# Design review of a minibinder against SsrA-binding protein

The target was bacterial SsrA-binding protein: MAAPVILNRKALHDYAILERYVGGLVLTGPEVKSLRAGAAHLQEAFCTFKEGELYLVNLYIAPYERAGYVEQAARRPRKVLLTRAELERLRGRLTQKGLTLIPLKLFFSERGWAKVELGLAEGKRKYDKRQALREREERREMERLQKRYRA

The starting binder was: SEQEREARRLLRRFKRAVKRLREFGFDDRQALRGAKAFFRTELQAIDEQAGGNLESLPEIERQMDEAIQ

Backbone model:
């Protein structure tokens, strides 16, 4: 029936997605066959730049059994194809502390090309945790002041 | 506790990810700090599940910094 879509459900739970991008994913023939069989997951995968190119690293694609004896590195870095304008924007955005670029889903286009949807993301609770720590420290300071003035 | 065990498993996964990055030539500062940023987000989620009181958190963060040195 339809080619499988591999989702990063944990990422959608843990991250606030600020921007989304769709790019080509450069795979080998055996990797394409594994992905069509649904033998991949996006947990722990993220993007980084190397020598001006964008790579999806730590992506798991299961070795394809019928590839014979050719060795397959399940977590090799894979190049992501985006427009030059998108790459320049992302390079600028990823200099910002606390941002990461993560895969949200892998899929095949209508023409059969492997594609990845990427999310420029930050942790959902990063802001809330900093705020909670600040409030805790402010409360401790308030308690110290109350003790000084009541005494 | 379950969150303390989960955090230790996360540290092992992080160290493996860093080792893979180095083996594939992604050993520059941007790549290794990117790995830390990604795994720190998951670590923070575990700490939240522990009510902000994950006792191993400072040690785990120290070991993450050492791994990407």
């Amino acid at each position: 029936m339809a080619a499988p879509v591999i989702l990063n459900r944990k990422a959608l739970h843990d991250y606030a997605i600020l921007e989304r991008y769709v790019g080509g994913l450069v795979l080998t023939g055996p990797e394409v066959k594994s992905l069509r069989a649904g033998a991949a997951h996006l947990q722990e995968a993220f993007c980084t730049f190397k020598e001006g190119e964008l790579y999806l690293v730590n992506l798991y694609i299961a070795p394809y059994e019928r590839a014979g004896y050719v060795e397959q590195a399940a977590r090799r870095p894979r190049k992501v194809l985006l427009t030059r304008a998108e790459l320049e924007r992302l390079r600028g955005r990823l200099t910002q502390k606390g941002l990461t670029l993560i895969p949200l889903k892998l899929f095949f286009s209508e023409r059969g090309w492997a594609k990845v949807e990427l999310g420029l993301a930050e942790g959902k609770r990063k802001y809330d945790k900093r705020q909670a720590l600040r409030e805790r420290e402010e409360r401790r300071e308030m308690e110290r002041l109350q003790k000084r003035y009541r005494a | 506790s379950e969150q303390e065990r989960e955090a230790r498993r996360l540290l092992r996964r992080f160290k493996r990810a860093v080792k893979r990055l180095r083996e594939f030539g992604f050993d520059d500062r941007q790549a290794l700090r990117g790995a830390k940023a990604f795994f720190r987000t998951e670590l923070q989620a575990i700490d939240e599940q522990a009510g902000g009181n994950l006792e191993s958190l400072p040690e785990i963060e120290r070991q993450m910094d050492e791994a990407i040195q």

Every complex described here was modelled, and every binding outcome was predicted from those models rather than measured.

## Helix 1 and the adjoining loop

With p.Arg20Lys, the binder was predicted to bind about as well as its parent, the starting design. On binder helix 1, Arg20 had hydrogen-bonded to target Asn58 and lain against the like-charged target Arg75. Lysine made no lasting contact, which suggested that those interactions brought little net benefit. The replacement was not kept.

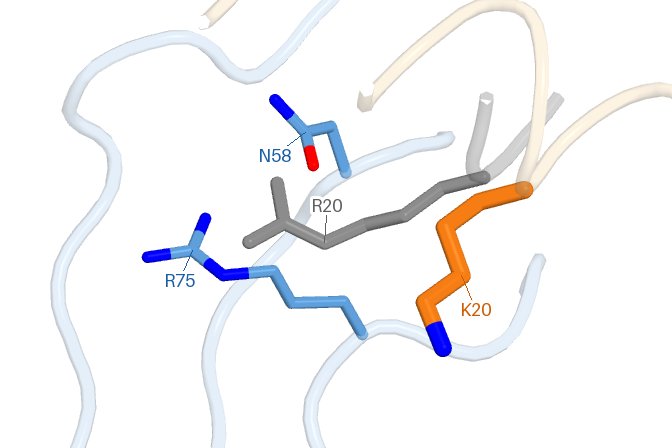
Binder p.Arg20Lys near target Asn58 and Arg75, with the old side chain gray, the new one orange and target residues blue. In every panel, a dashed line is a polar contact in that particular model; only those that persist from model to model count as bonds in the text.

The p.Arg20Tyr + p.Leu21Val variant severely compromised predicted affinity. In the parent, Arg20 had met target Asn58 and Arg75, and Leu21 had rested on target Val57. The variant could not be placed reliably on the target, so neither the bulky tyrosine nor the shorter valine could be singled out.

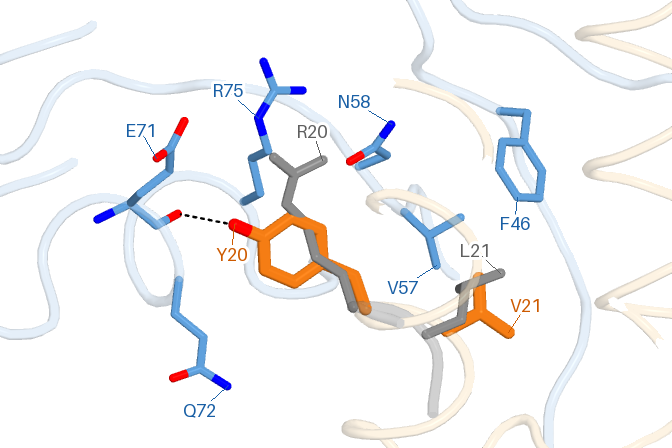
Binder p.Arg20Tyr + p.Leu21Val with target Val57, Asn58 and Arg75.

When p.Phe24Leu + p.Phe26Glu was made, computed binding fell sharply. Binder Phe24 had covered target Arg75, Arg76 and Pro77, while Phe26, in the binder loop, had nestled among target Thr48, Lys50, Tyr55, Val57 and Pro77. No dependable complex emerged. A carboxylate probably suited that largely nonpolar surface poorly, though either replacement could have contributed.

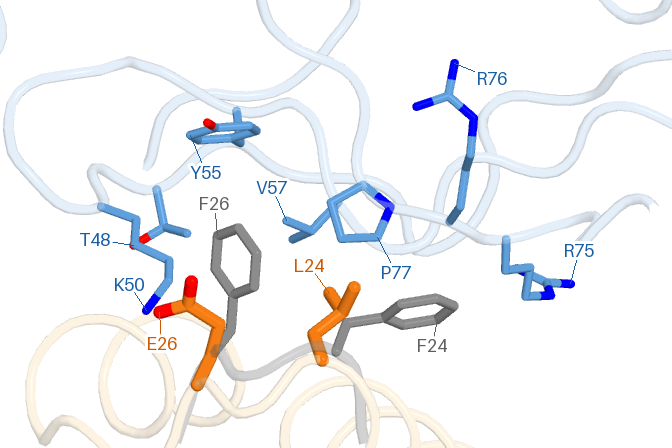
Binder p.Phe24Leu + p.Phe26Glu overlaid on the parent's pose, with target Tyr55, Val57, Arg75 and Pro77.

Judged against the parent, p.Phe24Met conferred weaker predicted binding. Methionine still reached target Pro77 from helix 1 but lost the ring's contacts with target Arg75 and Arg76. A broad, flat side chain appeared to cover this target loop better than a narrow, flexible one.

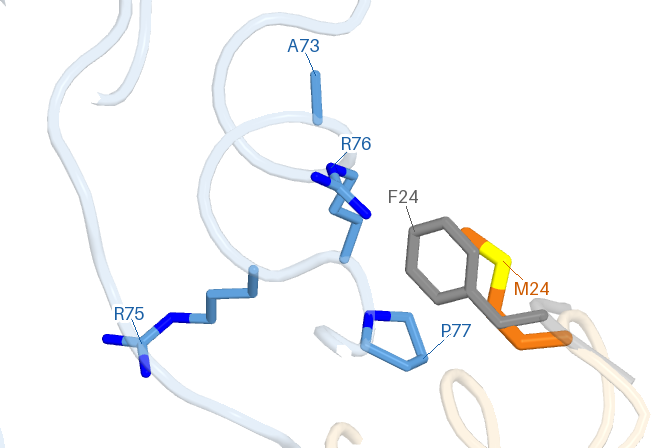
Binder p.Phe24Met beside target Ala73, Arg75, Arg76 and Pro77.

## The target strands around Phe46 and Tyr15

The binder was altered by p.Leu21Glu + p.Phe38Ala, and its modelled grip loosened greatly. On binder helix 2, Phe38 had spanned target Tyr15, Glu44, Phe46 and Ile102; alanine reached only Phe46. Binder position 21 traded target Val57 for Phe46, putting a charge against an aromatic ring. Both the lost bulk and the cost of shielding that charge from water were plausible causes.

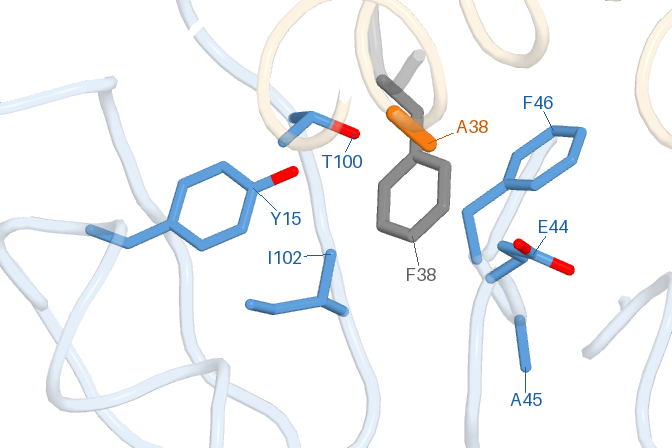
Binder p.Phe38Ala with target Tyr15, Glu44, Phe46 and Ile102.

With p.Ala35Tyr + p.Phe38Pro, the binder was expected to bind less avidly. Its Tyr35 kept alanine's contact with target Phe46 and added a hydrogen bond to target Asn58, but Pro38 gave up the phenylalanine's contacts and only grazed target Tyr15. The binder shifted, and its Gly25 lost a backbone hydrogen bond to target Lys50. Proline may also have strained helix 2.

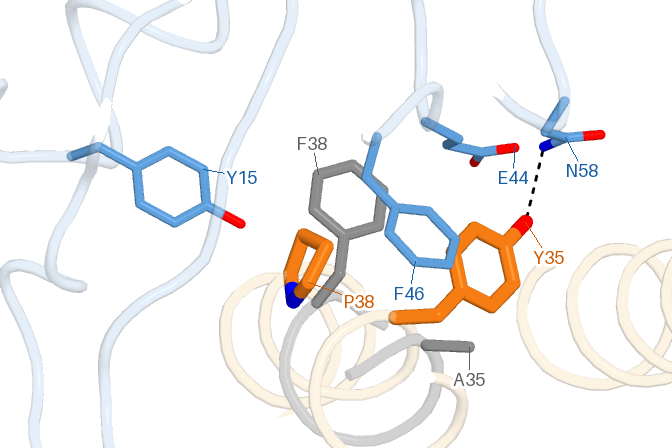
Binder p.Ala35Tyr + p.Phe38Pro with target Tyr15, Glu44, Phe46 and Asn58, the parent overlaid on the new pose.

The p.Thr41Tyr + p.Glu42Trp variant reduced predicted affinity. Binder Tyr41 retained threonine's contact with target Tyr15 and also reached target Gly123, while Trp42 leaned on target Lys10, which glutamate had only brushed. Binder Phe38 lost its packing against target Tyr15, but it had done so harmlessly with p.Arg20Lys, so the contacts did not explain the decline.

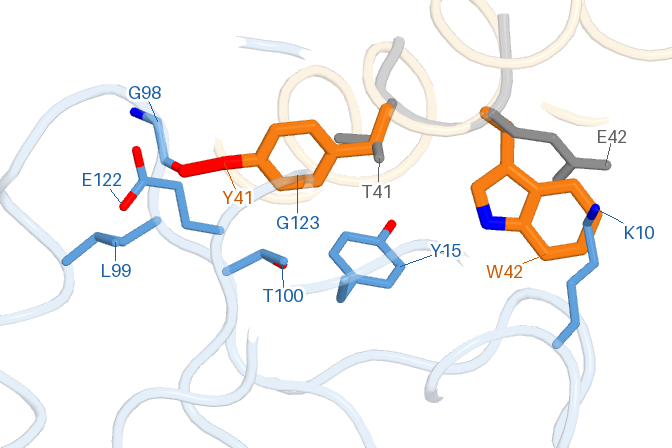
Binder p.Thr41Tyr + p.Glu42Trp near target Lys10, Tyr15 and Gly123.

When p.Leu21Phe + p.Phe26Asp was introduced, predicted binding went down. The binder docked differently, its Phe21 touching target Phe46 as well as Val57. Binder Asp26 stayed against target Lys50 and hydrogen-bonded to the backbone of target Phe49 and Glu51, abandoning Thr48, Tyr55, Val57 and Pro77. The polar bonds apparently did not repay the lost aromatic packing. The starting design remained the parent.

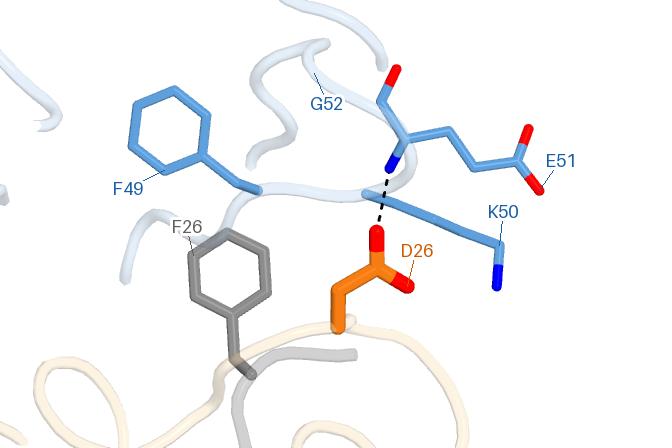
Binder p.Phe26Asp with target Phe49, Lys50 and Glu51, the parent overlaid on the new pose.

## Along helix 2

Relative to the parent, p.Gln44Arg + p.Glu48Val conferred improved predicted binding, and both replacements were carried forward. Binder position 44 had no stable partner before or after. Binder Glu48 had lain against target Arg125, whereas Val48 met target Lys126. Elsewhere, binder Gln30 engaged target Thr48 and Phe49, and binder Glu42 hydrogen-bonded to target Tyr15 as Phe38 let go of it. The gain may have been indirect and could not be assigned to either replacement.

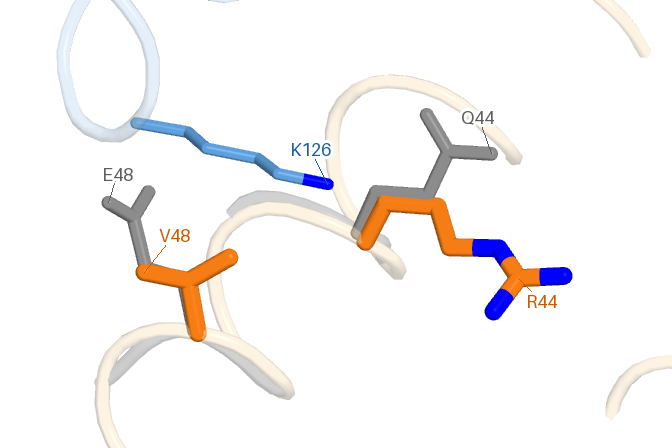
Binder p.Gln44Arg + p.Glu48Val with target Lys126, the parent overlaid on the new pose.

The binder then received p.Phe38Arg, and its computed grip tightened. Phenylalanine had touched target Glu44, Phe46 and Ile102. In a shifted pose, arginine left Ile102, lay along target Tyr15, Glu44, Ala45 and Phe46, and hydrogen-bonded to Tyr15 and the Ala45 backbone. Its long stem probably preserved the packing while its tip satisfied polar groups that a phenyl ring could not. This variant became the parent.

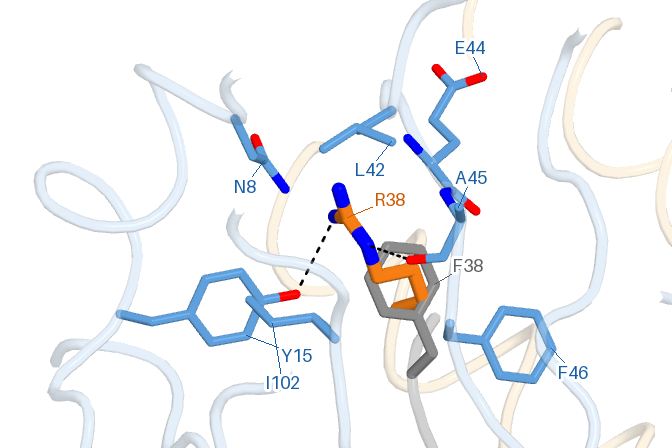
Binder p.Phe38Arg among target Tyr15, Glu44, Ala45, Phe46 and Ile102.

With p.Ala17Leu + p.Arg38Gly, the binder was predicted to hold the target less avidly. On helix 1, Leu17 settled against target Asn58, which alanine had scarcely reached. Binder Gly38, however, lost arginine's packing and hydrogen bonds and only skimmed target Tyr15 as the pose moved. That loss, perhaps with glycine's poor helix propensity, likely outweighed the added contact.

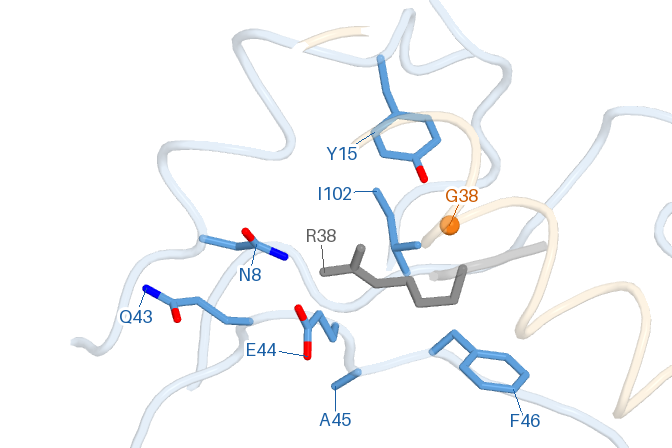
Binder p.Arg38Gly with target Tyr15, Glu44, Ala45 and Phe46.

## The binder loop and both flanking helices

The p.Phe26Glu + p.Gln30Trp variant greatly weakened predicted affinity. Binder Phe26 had occupied the patch around target Tyr55, Val57 and Pro77, while Gln30, on helix 2, had lightly touched target Thr48 and Phe49. No trustworthy placement was found. The result echoed the earlier acidic replacements of binder Phe26, although tryptophan's share was unknown.

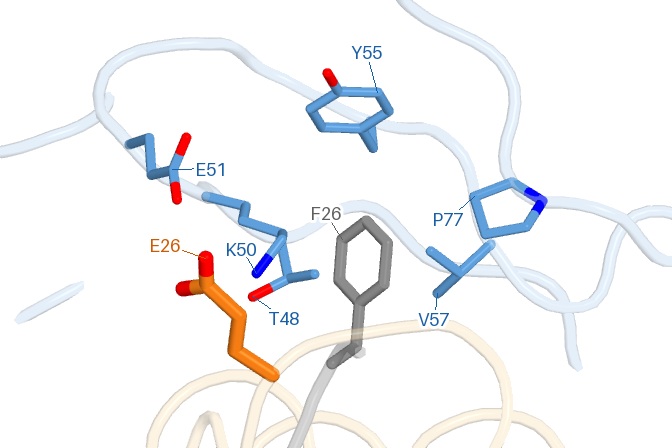
Binder p.Phe26Glu overlaid on the parent's pose, with target Lys50, Tyr55, Val57 and Pro77.

When p.Arg20Glu + p.Glu42Arg was made, predicted binding went up, and both replacements were kept. Binder Arg20 had contacted target Asn58, Glu71, Gln72 and the like-charged Arg75; Glu20 merely brushed Arg75. Binder Glu42 had formed a salt bridge with target Lys10 while lying near target Asp14. Arg42 reversed this, pairing with Asp14 and resting against Lys10. Better overall charge matching was a possible cause, but new like-charge neighbours also appeared, including binder Arg16 and target Arg75, and neither replacement was tested alone.

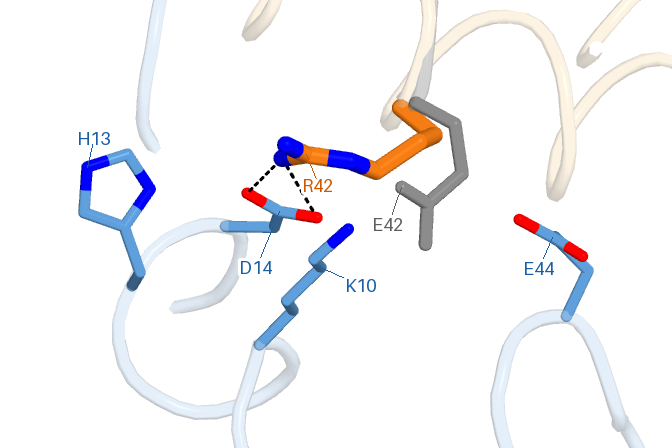
Binder p.Glu42Arg near target Lys10, His13, Asp14 and Glu44.

Compared with the parent, p.Val48Ile + p.Gly52Ser conferred essentially no change in predicted binding and was not adopted. Binder Val48 had rested on target Tyr127, which Gly52, in the loop after helix 2, had just grazed. Neither new residue held a consistent contact, suggesting that this edge of the interface contributed little.

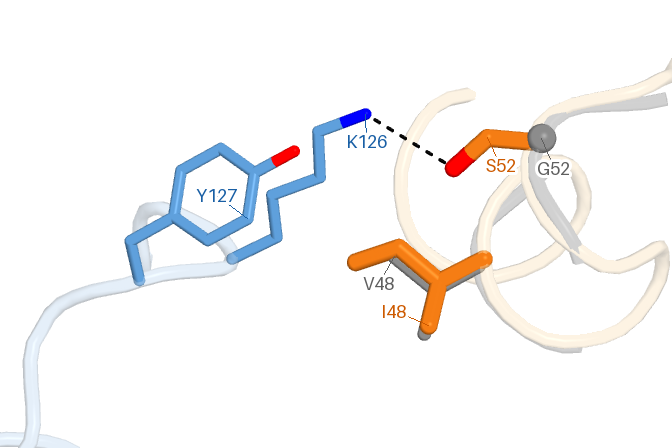
Binder p.Val48Ile + p.Gly52Ser beside target Lys126 and Tyr127.

The binder was changed by p.Arg38Tyr + p.Gly52Phe, and its modelled hold became much looser. Binder Tyr38 contacted target Glu44, Phe46 and Ile102 but lacked arginine's hydrogen bonds to the backbone of target Gln43 and Ala45. Binder position 52 moved from target Tyr127 to Lys129, the pose shifted, and binder Phe26 lost target Val57. The missing bonds or the displacement could have been responsible.

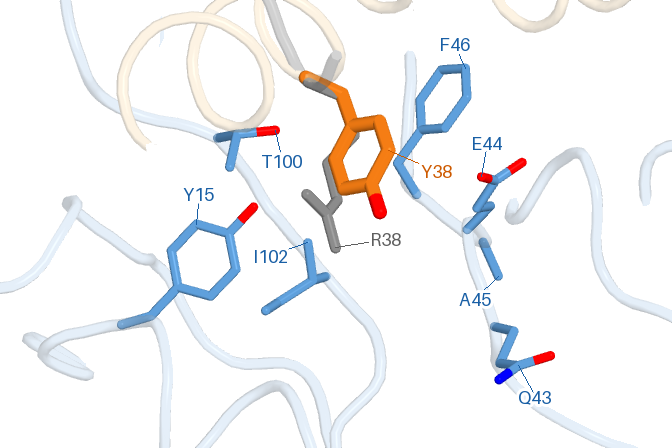
Binder p.Arg38Tyr with target Gln43, Glu44, Ala45, Phe46 and Ile102.

With p.Phe24Asp + p.Gly25Ile, the binder was expected to bind far less avidly. Its Phe24 had covered target Ala73, Arg76 and Pro77, and its Gly25 had made a backbone hydrogen bond to target Lys50. Modelling gave no reliable complex. Aspartate probably could not stand in for the ring, and branched isoleucine may have resisted a turn that glycine allowed.

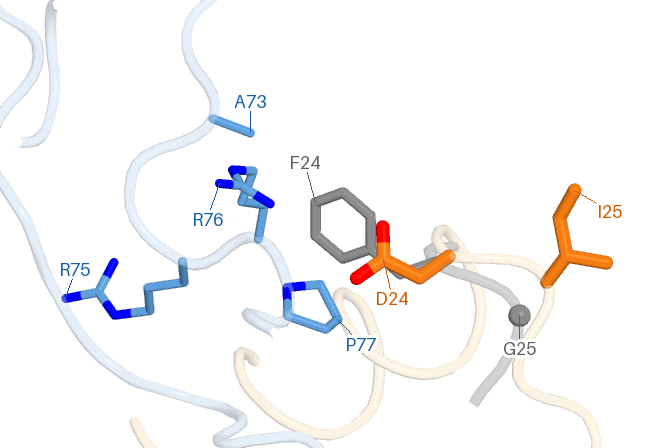
Binder p.Phe24Asp + p.Gly25Ile overlaid on the parent's pose, with target Ala73, Arg75, Arg76 and Pro77.

## The whole interface

The best design carried p.Arg20Glu + p.Phe38Arg + p.Glu42Arg + p.Gln44Arg + p.Glu48Val. It was predicted to bind far better than the start, through a confidently modelled interface.

Its sequence was: SEQEREARRLLRRFKRAVKELREFGFDDRQALRGAKARFRTRLRAIDVQAGGNLESLPEIERQMDEAIQ

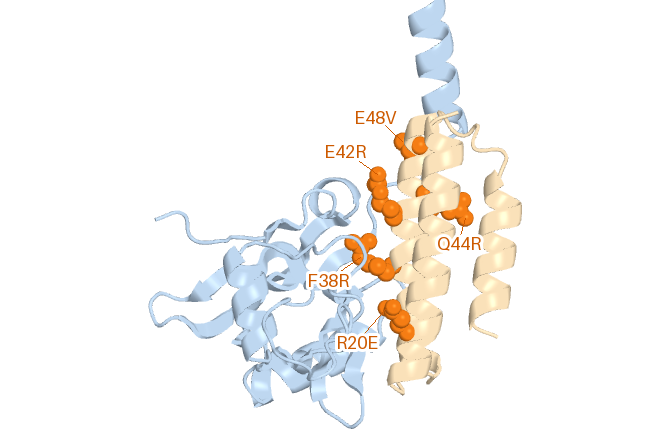
The final complex, with the target pale blue, the binder pale orange and side chains differing from the start as orange spheres.

The predictions favored a nonpolar anchor: binder Leu21 against target Val57, Phe24 over target Arg76 and Pro77, and Phe26 beside target Tyr55, with Gly25 holding target Lys50 through its backbone. Of these, only Phe24 was tested alone. At binder position 38 they favored arginine, which could both lie against target Phe46 and donate hydrogen bonds to the nearby backbone. They also favored binder Glu20 and Arg42 together, facing target Arg75 and Asp14, and Arg44 with Val48, although position 48 appeared tolerant of isoleucine.

The predictions disfavored variants with acidic residues at binder positions 21, 24 or 26, or with alanine, glycine, proline or tyrosine at 38, though each came with a second replacement. Added bulk often made new contacts without improving predicted binding, so the better prospect lay in preserving the aromatic anchor and matching the polar groups beside it.